Researcher: The target is phosphohistidine phosphatase from Micrococcales, possibly a single domain of it: MTRTLVLVRHARTEQGNAGGDHARELLPEGRREAAAAGRWLVQEVGAPGLALVSSAVRAGQTWAGMADAGGLGEVEVWSDRRLYNAEPWVLLEAVREVPEAVSTVVLVAHSPGVPALAAGLADEEASDGAAFTRLRQGFGTSTCAVLEHEGDWADLGEGSARLLTVASPRAQE

The starting binder is a nanobody: QVQLQESGGGLVQPGGSLRLSCAASGTISRLGRMGWYRQAPGKERELVASIYGTALPDYAESVEGRFTISRDNVKNTLYLQMNSLKPEDTAMYYCRDDYTGSWGQGTQVTVSS

Here is the predicted structure of the unmutated complex.
Amino acid sequence: MTRTLVLVRHARTEQGNAGGDHARELLPEGRREAAAAGRWLVQEVGAPGLALVSSAVRAGQTWAGMADAGGLGEVEVWSDRRLYNAEPWVLLEAVREVPEAVSTVVLVAHSPGVPALAAGLADEEASDGAAFTRLRQGFGTSTCAVLEHEGDWADLGEGSARLLTVASPRAQE
Amino acid sequence: QVQLQESGGGLVQPGGSLRLSCAASGTISRLGRMGWYRQAPGKERELVASIYGTALPDYAESVEGRFTISRDNVKNTLYLQMNSLKPEDTAMYYCRDDYTGSWGQGTQVTVSS
């Protein structure tokens, strides 16, 4: 069974917030980035069965913008503090907990954990070369990495996936 | 448990180059950050460069543009290419795998005019 994982770095944010880092919000440009990512997701991947979202305000706002623009309001959301600024192995543990009936998962979290997870999961030899090159060049806000894994979520691990695409969808006009 | 072994240090003139290697006794997790640290006499150990797998290199400001970190997952080896060396780069250089917390024993780099 092919399972699709989409890893998303949250959209562009303000530099600081009186409520602390966790409370930092998207800028207007960030909201436009999120909308573009949501449209891109539906067009290139389709509707996910589940969204795993960091509890940080900026991650929640990123998914909300994606969902609104992509018509994904019915997608089940797991808001999880464990994903807040998490190391890649913590992100992996969360993905491994996804019900096996779910075939497509979106994870919205932070750099460097998100791109580090993409790099760690991908079998470079089986992955798209251009995508891997883009991953190495940097992972800007609202950048999405699409990985395919043949097997159960519980068996997702180092080198078990193919990196298909790395895209930074941009707002039109 | 992974053992780490640094090599490639030595004495070099200012402006010279050295390449450090860190060999691991077994497979290193690609999910963990690996890094090069350095410690000059009387100073705190500081992170010089880090990398996740073969991607996402990051550098201390003091070495940006002069040093390049890389990792060969097949050989289980981490590298640090050090160019345009300066006397202030003189230190014991250590390799670390952040995932396991393992350190190497270090290799001395001396830049002397």

Where does it sit?

Modeller: On a mostly helical patch flanked by the target's loop residues E87 and E158. The binder's CDR1 loop lies near target G120 and E158, CDR2 near P112 and A116, and CDR3 against W89. Numbering is sequential along each chain. All structures and binding effects here are computed, not measured, and may be mistaken.

Researcher: The first trial is L31F. Binder L31 rests against target P88, W89, L117, G120 and E158. What happens?

Modeller: The mutation is predicted to weaken binding, so the starting design remains the parent sequence. No reliable pose emerges; the ring may be too bulky here.

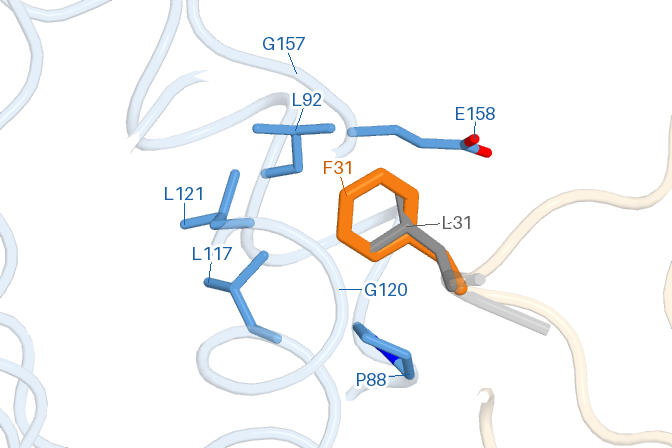
L31F near target P88, L117 and G120, with the old side chain gray, the new one orange and target residues blue. Here and below, any dashes link polar atoms that lie close in one sampled model; a bond that most other predictions lack is treated as absent in the text.

Researcher: What about S29H/Y99T? Binder S29 hydrogen-bonds to target E158, and binder Y99 leans on target W89.

Modeller: This is expected to be a weaker binder. Its placement is uncertain, and losing either contact could be responsible.

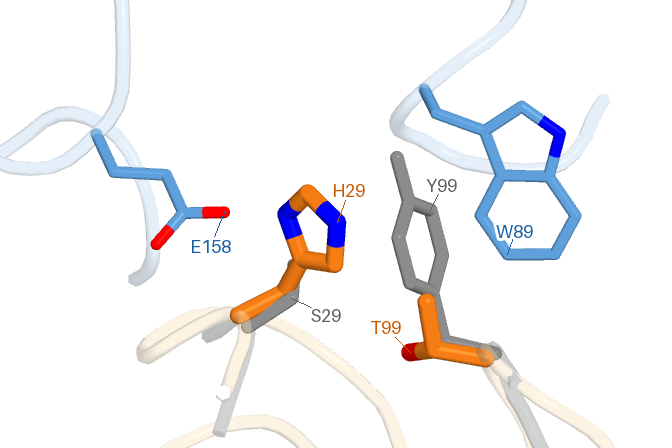
S29H/Y99T laid onto the parent's pose, beside target W89 and E158.

Researcher: And S29A alone, removing the hydroxyl that meets target E158?

Modeller: It is predicted to be severely damaging, with no dependable pose. That suggests the hydrogen bond to the glutamate is an anchor.

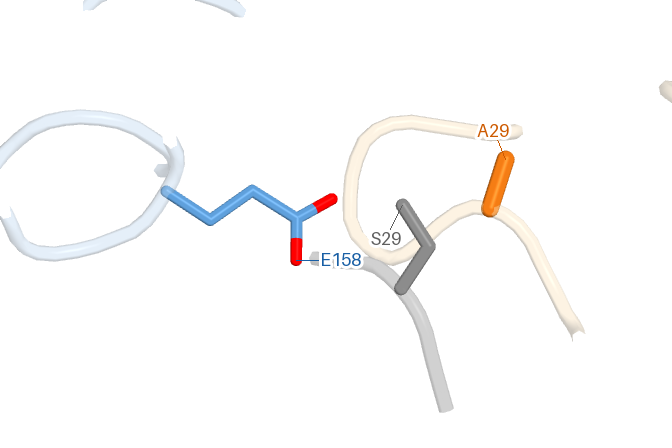
S29A beside target E158.

Researcher: S29T/L31R changes that serine and the leucine lying on target L117 and G120. How does it fare?

Modeller: Predicted binding falls sharply, and the pose is unresolved. Threonine keeps a hydroxyl but adds a branch, while arginine brings charge to a largely nonpolar spot. Either could interfere.

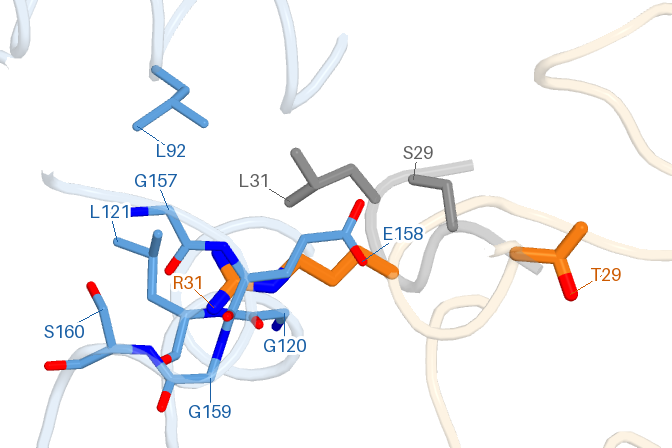
S29T/L31R laid onto the parent's pose, near target L92, G120 and E158.

Researcher: Next is Y52I/T54H. Binder Y52 hydrogen-bonds to target E87 and covers P88, P112 and A116; binder T54 hydrogen-bonds to target R136.

Modeller: A much weaker binder is expected, with no clear placement. Isoleucine lacks tyrosine's flat ring and hydroxyl, a plausible cause, though the histidine may contribute.

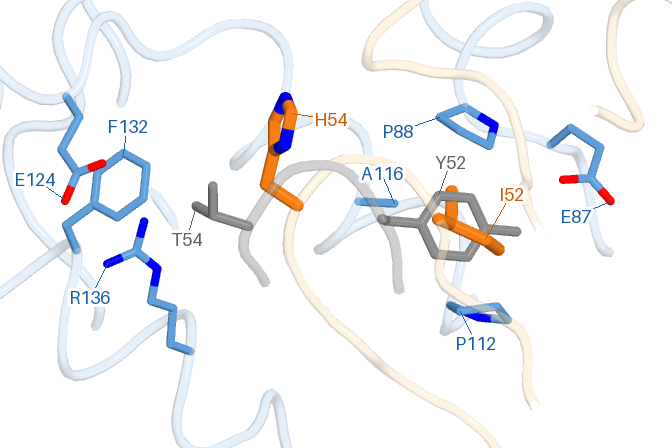
Y52I/T54H with target E87, P88, P112 and R136.

Researcher: What of R30N/Y52M/L56V? Besides that tyrosine, it replaces binder R30, which bonds to the backbone of target G120 and A122, and binder L56, which touches target P115 and A116.

Modeller: The combination is predicted to weaken binding greatly. No trustworthy pose shows why. Removing the tyrosine is again a suspect, but the effects cannot be separated.

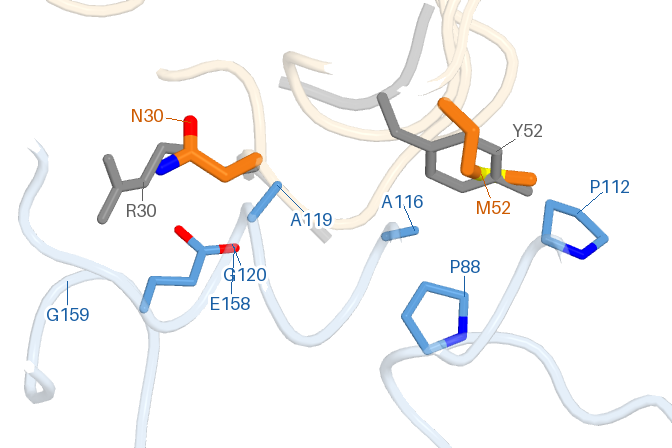
R30N and Y52M near target P88, P112, G120 and E158.

Researcher: In G32Y/T54N, binder G32 only grazes target W89, while T54 has its bond to target R136. What is the result?

Modeller: The pair is predicted to be tolerated, without clear gain, and is not kept. Binder Y32 packs against and hydrogen-bonds to target W89. Binder N54 bonds to target E124, touches F132 and reaches R136 through a backbone hydrogen bond. Binder Y99 leaves target W89, however, so gains and losses may cancel.

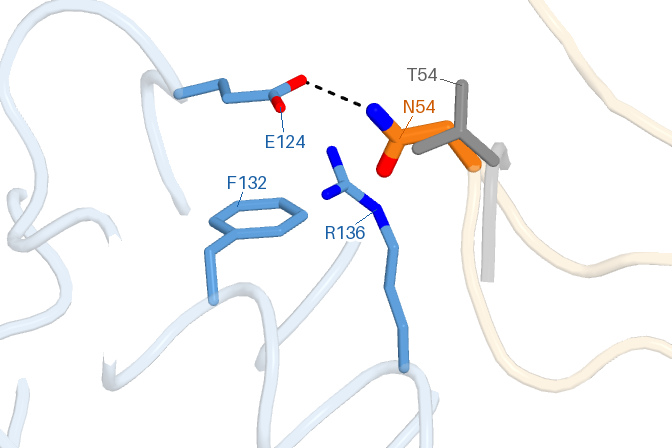
T54N with target E124, F132 and R136.

Researcher: G101D changes a CDR3 residue with no consistent target contact. Does it matter?

Modeller: It is predicted to be advantageous and joins the parent sequence. Binder D101 also makes no steady contact, although binder L31 now reaches target L92. Replacing a flexible glycine might influence loop shape, but direct contacts do not explain the gain.

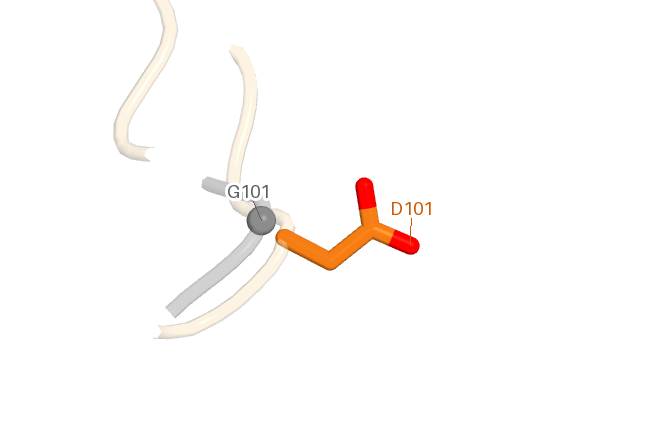
G101D, with no target residue close enough to draw.

Researcher: On that parent, consider S29E/R30H/L56A. The serine bonds to target E158, the arginine now to the backbone of target A119 and A122, and the leucine meets target P115 and A116.

Modeller: This is expected to bind far more weakly, and its pose is uncertain. A glutamate beside target E158 probably causes repulsion, perhaps compounded by the other mutations.

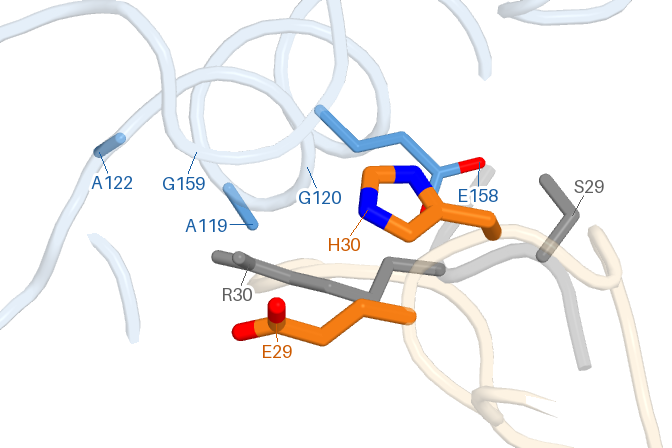
S29E and R30H laid onto the parent's pose, near target A119, A122 and E158.

Researcher: How about S29H/L31Y/L56W? The old residues contact target E158, the patch around L117, and P115 and A116, respectively.

Modeller: Together they are predicted to be highly damaging. There is no reliable placement; the larger rings may crowd the interface.

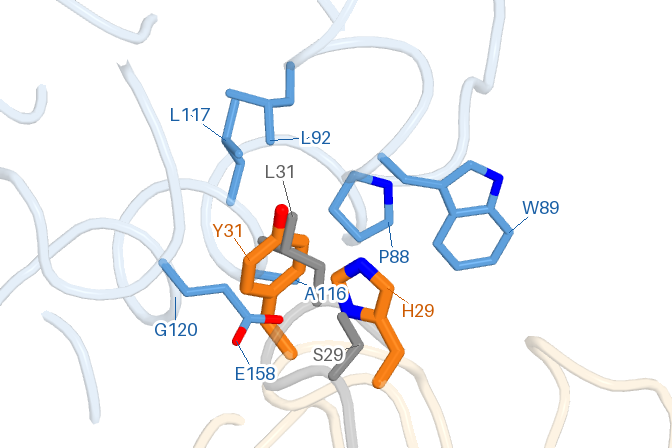
S29H and L31Y with target W89, L117 and E158.

Researcher: And L56F alone, where leucine lies against target P115 and A116?

Modeller: Weaker binding is predicted. Phenylalanine keeps those contacts and adds target L135, but binder L31 loses target L92. The extra bulk may shift how the binder sits.

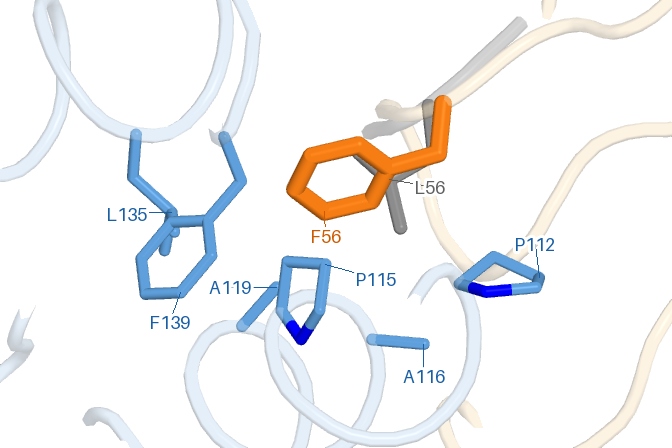
L56F near target P115, A116 and L135.

Researcher: S29T/R30L/G32N replaces the serine at target E158, the arginine at target A119 and A122, and a glycine with no lasting contact. What follows?

Modeller: A large loss of predicted binding, with no settled pose. Both trials containing S29T fare badly, so its added methyl may fit poorly, though neither isolates it.

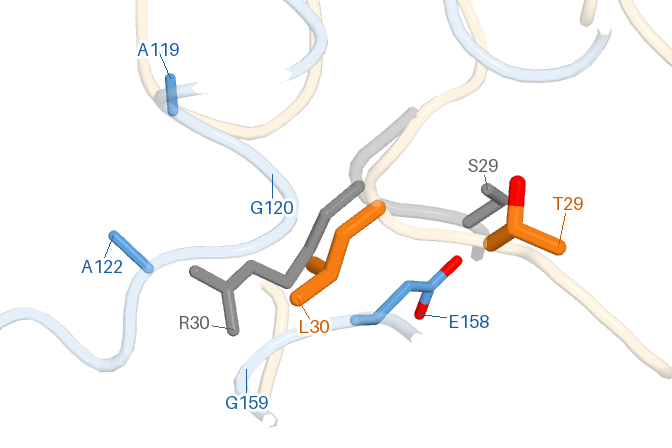
S29T and R30L near target A119, A122 and E158.

Researcher: What does R30T do alone? Besides bonding to the target backbone, the arginine lies against target G120 and E158.

Modeller: It is predicted to be damaging. Threonine only brushes those residues, and binder L31 loses target L92. The short, branched side chain seems to give up arginine's contacts without compensation.

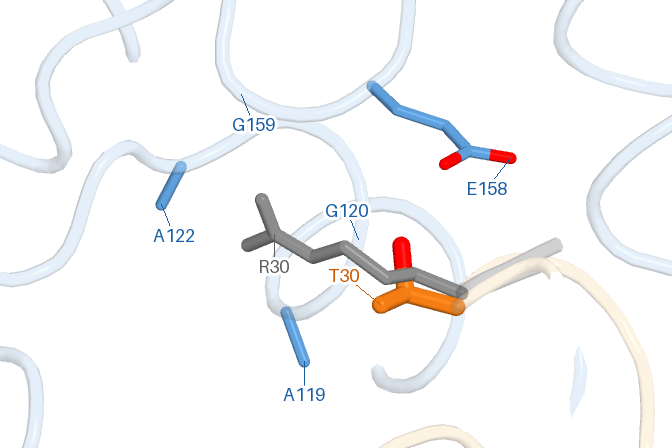
R30T with target A119, G120, A122 and E158.

Researcher: And R30K, starting from those same arginine contacts?

Modeller: Predicted binding is about unchanged, so the parent sequence stays. Lysine keeps the contact with target G120 and the backbone hydrogen bond to E158. The bonds to target A119 and A122 disappear, as does binder L31's contact with target L92, suggesting that these are dispensable.

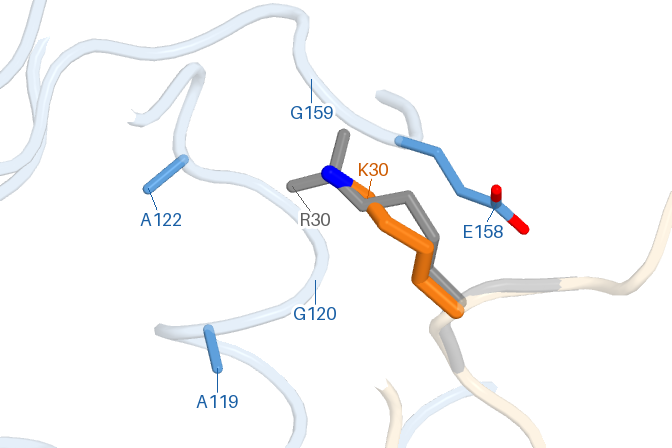
R30K with target A119, G120, A122 and E158.

Researcher: L31F now returns on the G101D parent, where leucine touches target P88, W89, L92, L117, G120 and E158. How does it do here?

Modeller: It is again expected to be a weaker binder. This time it has a pose, keeping those contacts and adding target L121 and G157. The contacts alone do not explain the loss; the rigid ring may fit less comfortably than leucine.

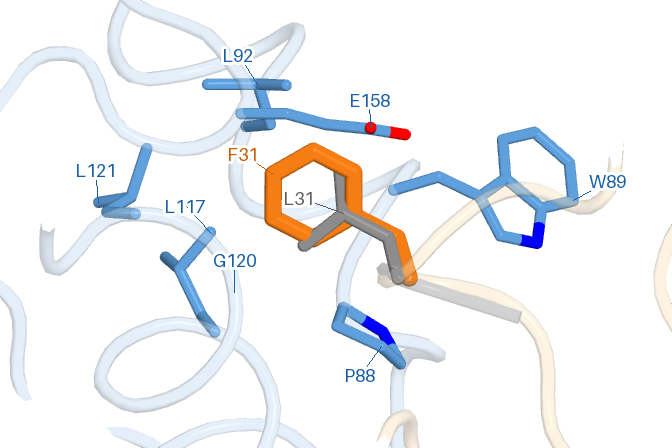
L31F among target W89, L92, L117 and L121.

Researcher: L31P/L56I changes that leucine and the one on target P115 and A116. What is predicted?

Modeller: Much weaker binding, without a dependable pose. Proline shortens the side chain and constrains the backbone, which could distort CDR1, although the isoleucine's role is unknown.

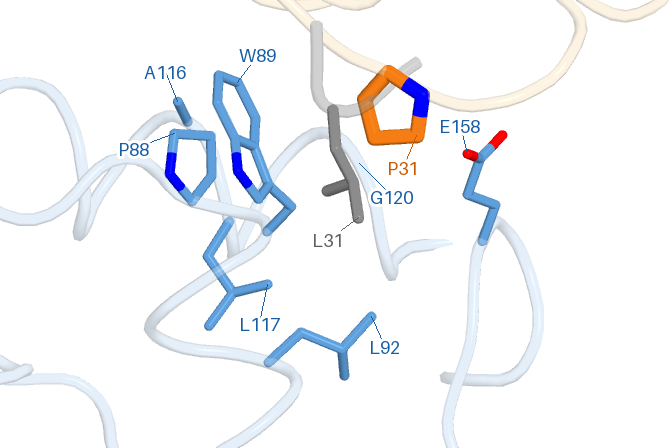
L31P laid onto the parent's pose, near target W89, L117 and G120.

Researcher: Next is R30G/G32Y/A55I. Binder R30 contacts target A119, G120, A122 and E158, binder G32 has no stable partner, and binder A55 just skims target A119.

Modeller: The set is predicted to strengthen binding and is carried forward. Binder G30 keeps the backbone hydrogen bond to target E158, Y32 rests on target W89, and I55 packs against target A119 and R136. Binder L31 loses target P88, W89 and L92. The new packing may outweigh the losses, and glycine may let the loop adjust, but no single mutation can take the credit.

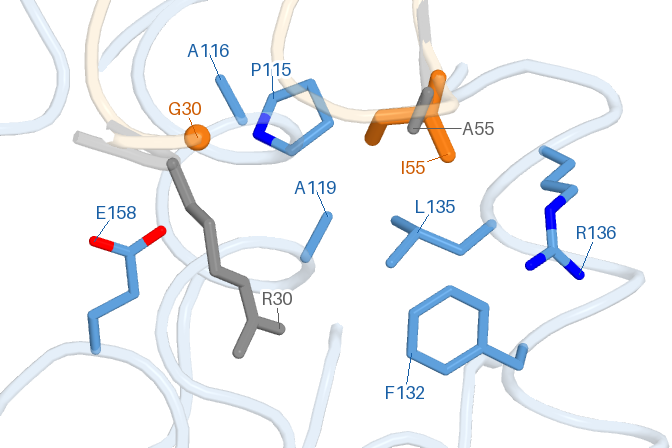
R30G and A55I with target A119, R136 and E158.

Researcher: What about L56V/P57E? Binder L56 sits on target P115 and A116, while binder P57 has no regular contact.

Modeller: This is expected to be a stronger binder and becomes the parent sequence. Binder V56 only grazes target P112, while E57 packs against it. Binder I55 trades target R136 for P115, L31 regains target W89, and Y52 adds packing against target E87. CDR2 may settle more closely onto the helical surface, through either mutation or both.

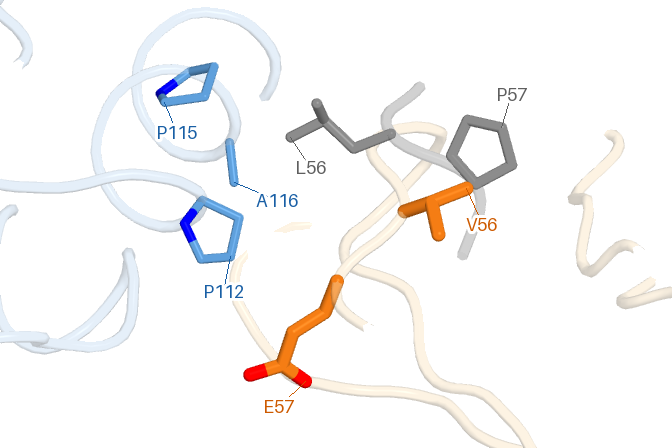
L56V/P57E with target P112, P115 and A116.

Researcher: Which design is best overall?

Modeller: The one carrying R30G/G32Y/A55I/L56V/P57E/G101D. It has a confidently modelled interface and is predicted to bind far more strongly than the start: QVQLQESGGGLVQPGGSLRLSCAASGTISGLYRMGWYRQAPGKERELVASIYGTIVEDYAESVEGRFTISRDNVKNTLYLQMNSLKPEDTAMYYCRDDYTDSWGQGTQVTVSS

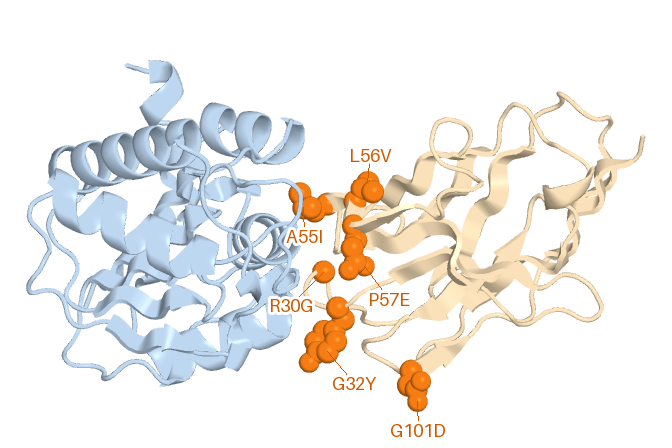
The final complex, with the target pale blue, the binder pale orange and side chains that differ from the start as orange spheres.

Researcher: What does this target want from a binder?

Modeller: The predictions favor nonpolar packing on the helices, with polar partners for the flanking glutamates. The clearest evidence supports binder S29, a small hydrogen-bond donor to target E158, and binder L31, a medium aliphatic side chain against target W89, L117 and G120. Binder Y52 offers a hydroxyl to target E87 and a ring to P88, P112 and A116, though it is never changed alone. Target E87 also forms a salt bridge with binder R33, while binder D98 lies close enough that it may repel it.

As parts of combinations, the predictions favor an aromatic at binder position 32 against target W89, a branched hydrophobe at 55 against target P115, A116 and A119, and valine and glutamate at 56 and 57. Binder position 30 accepts arginine or lysine, or glycine alongside Y32 and I55, each keeping the backbone bond to target E158. Aspartate at binder position 101 appears to help indirectly.

They argue against replacing the serine at binder position 29, using threonine at 30, or putting aromatics at 31 or 56, where touching more of the target still gives weaker predicted binding.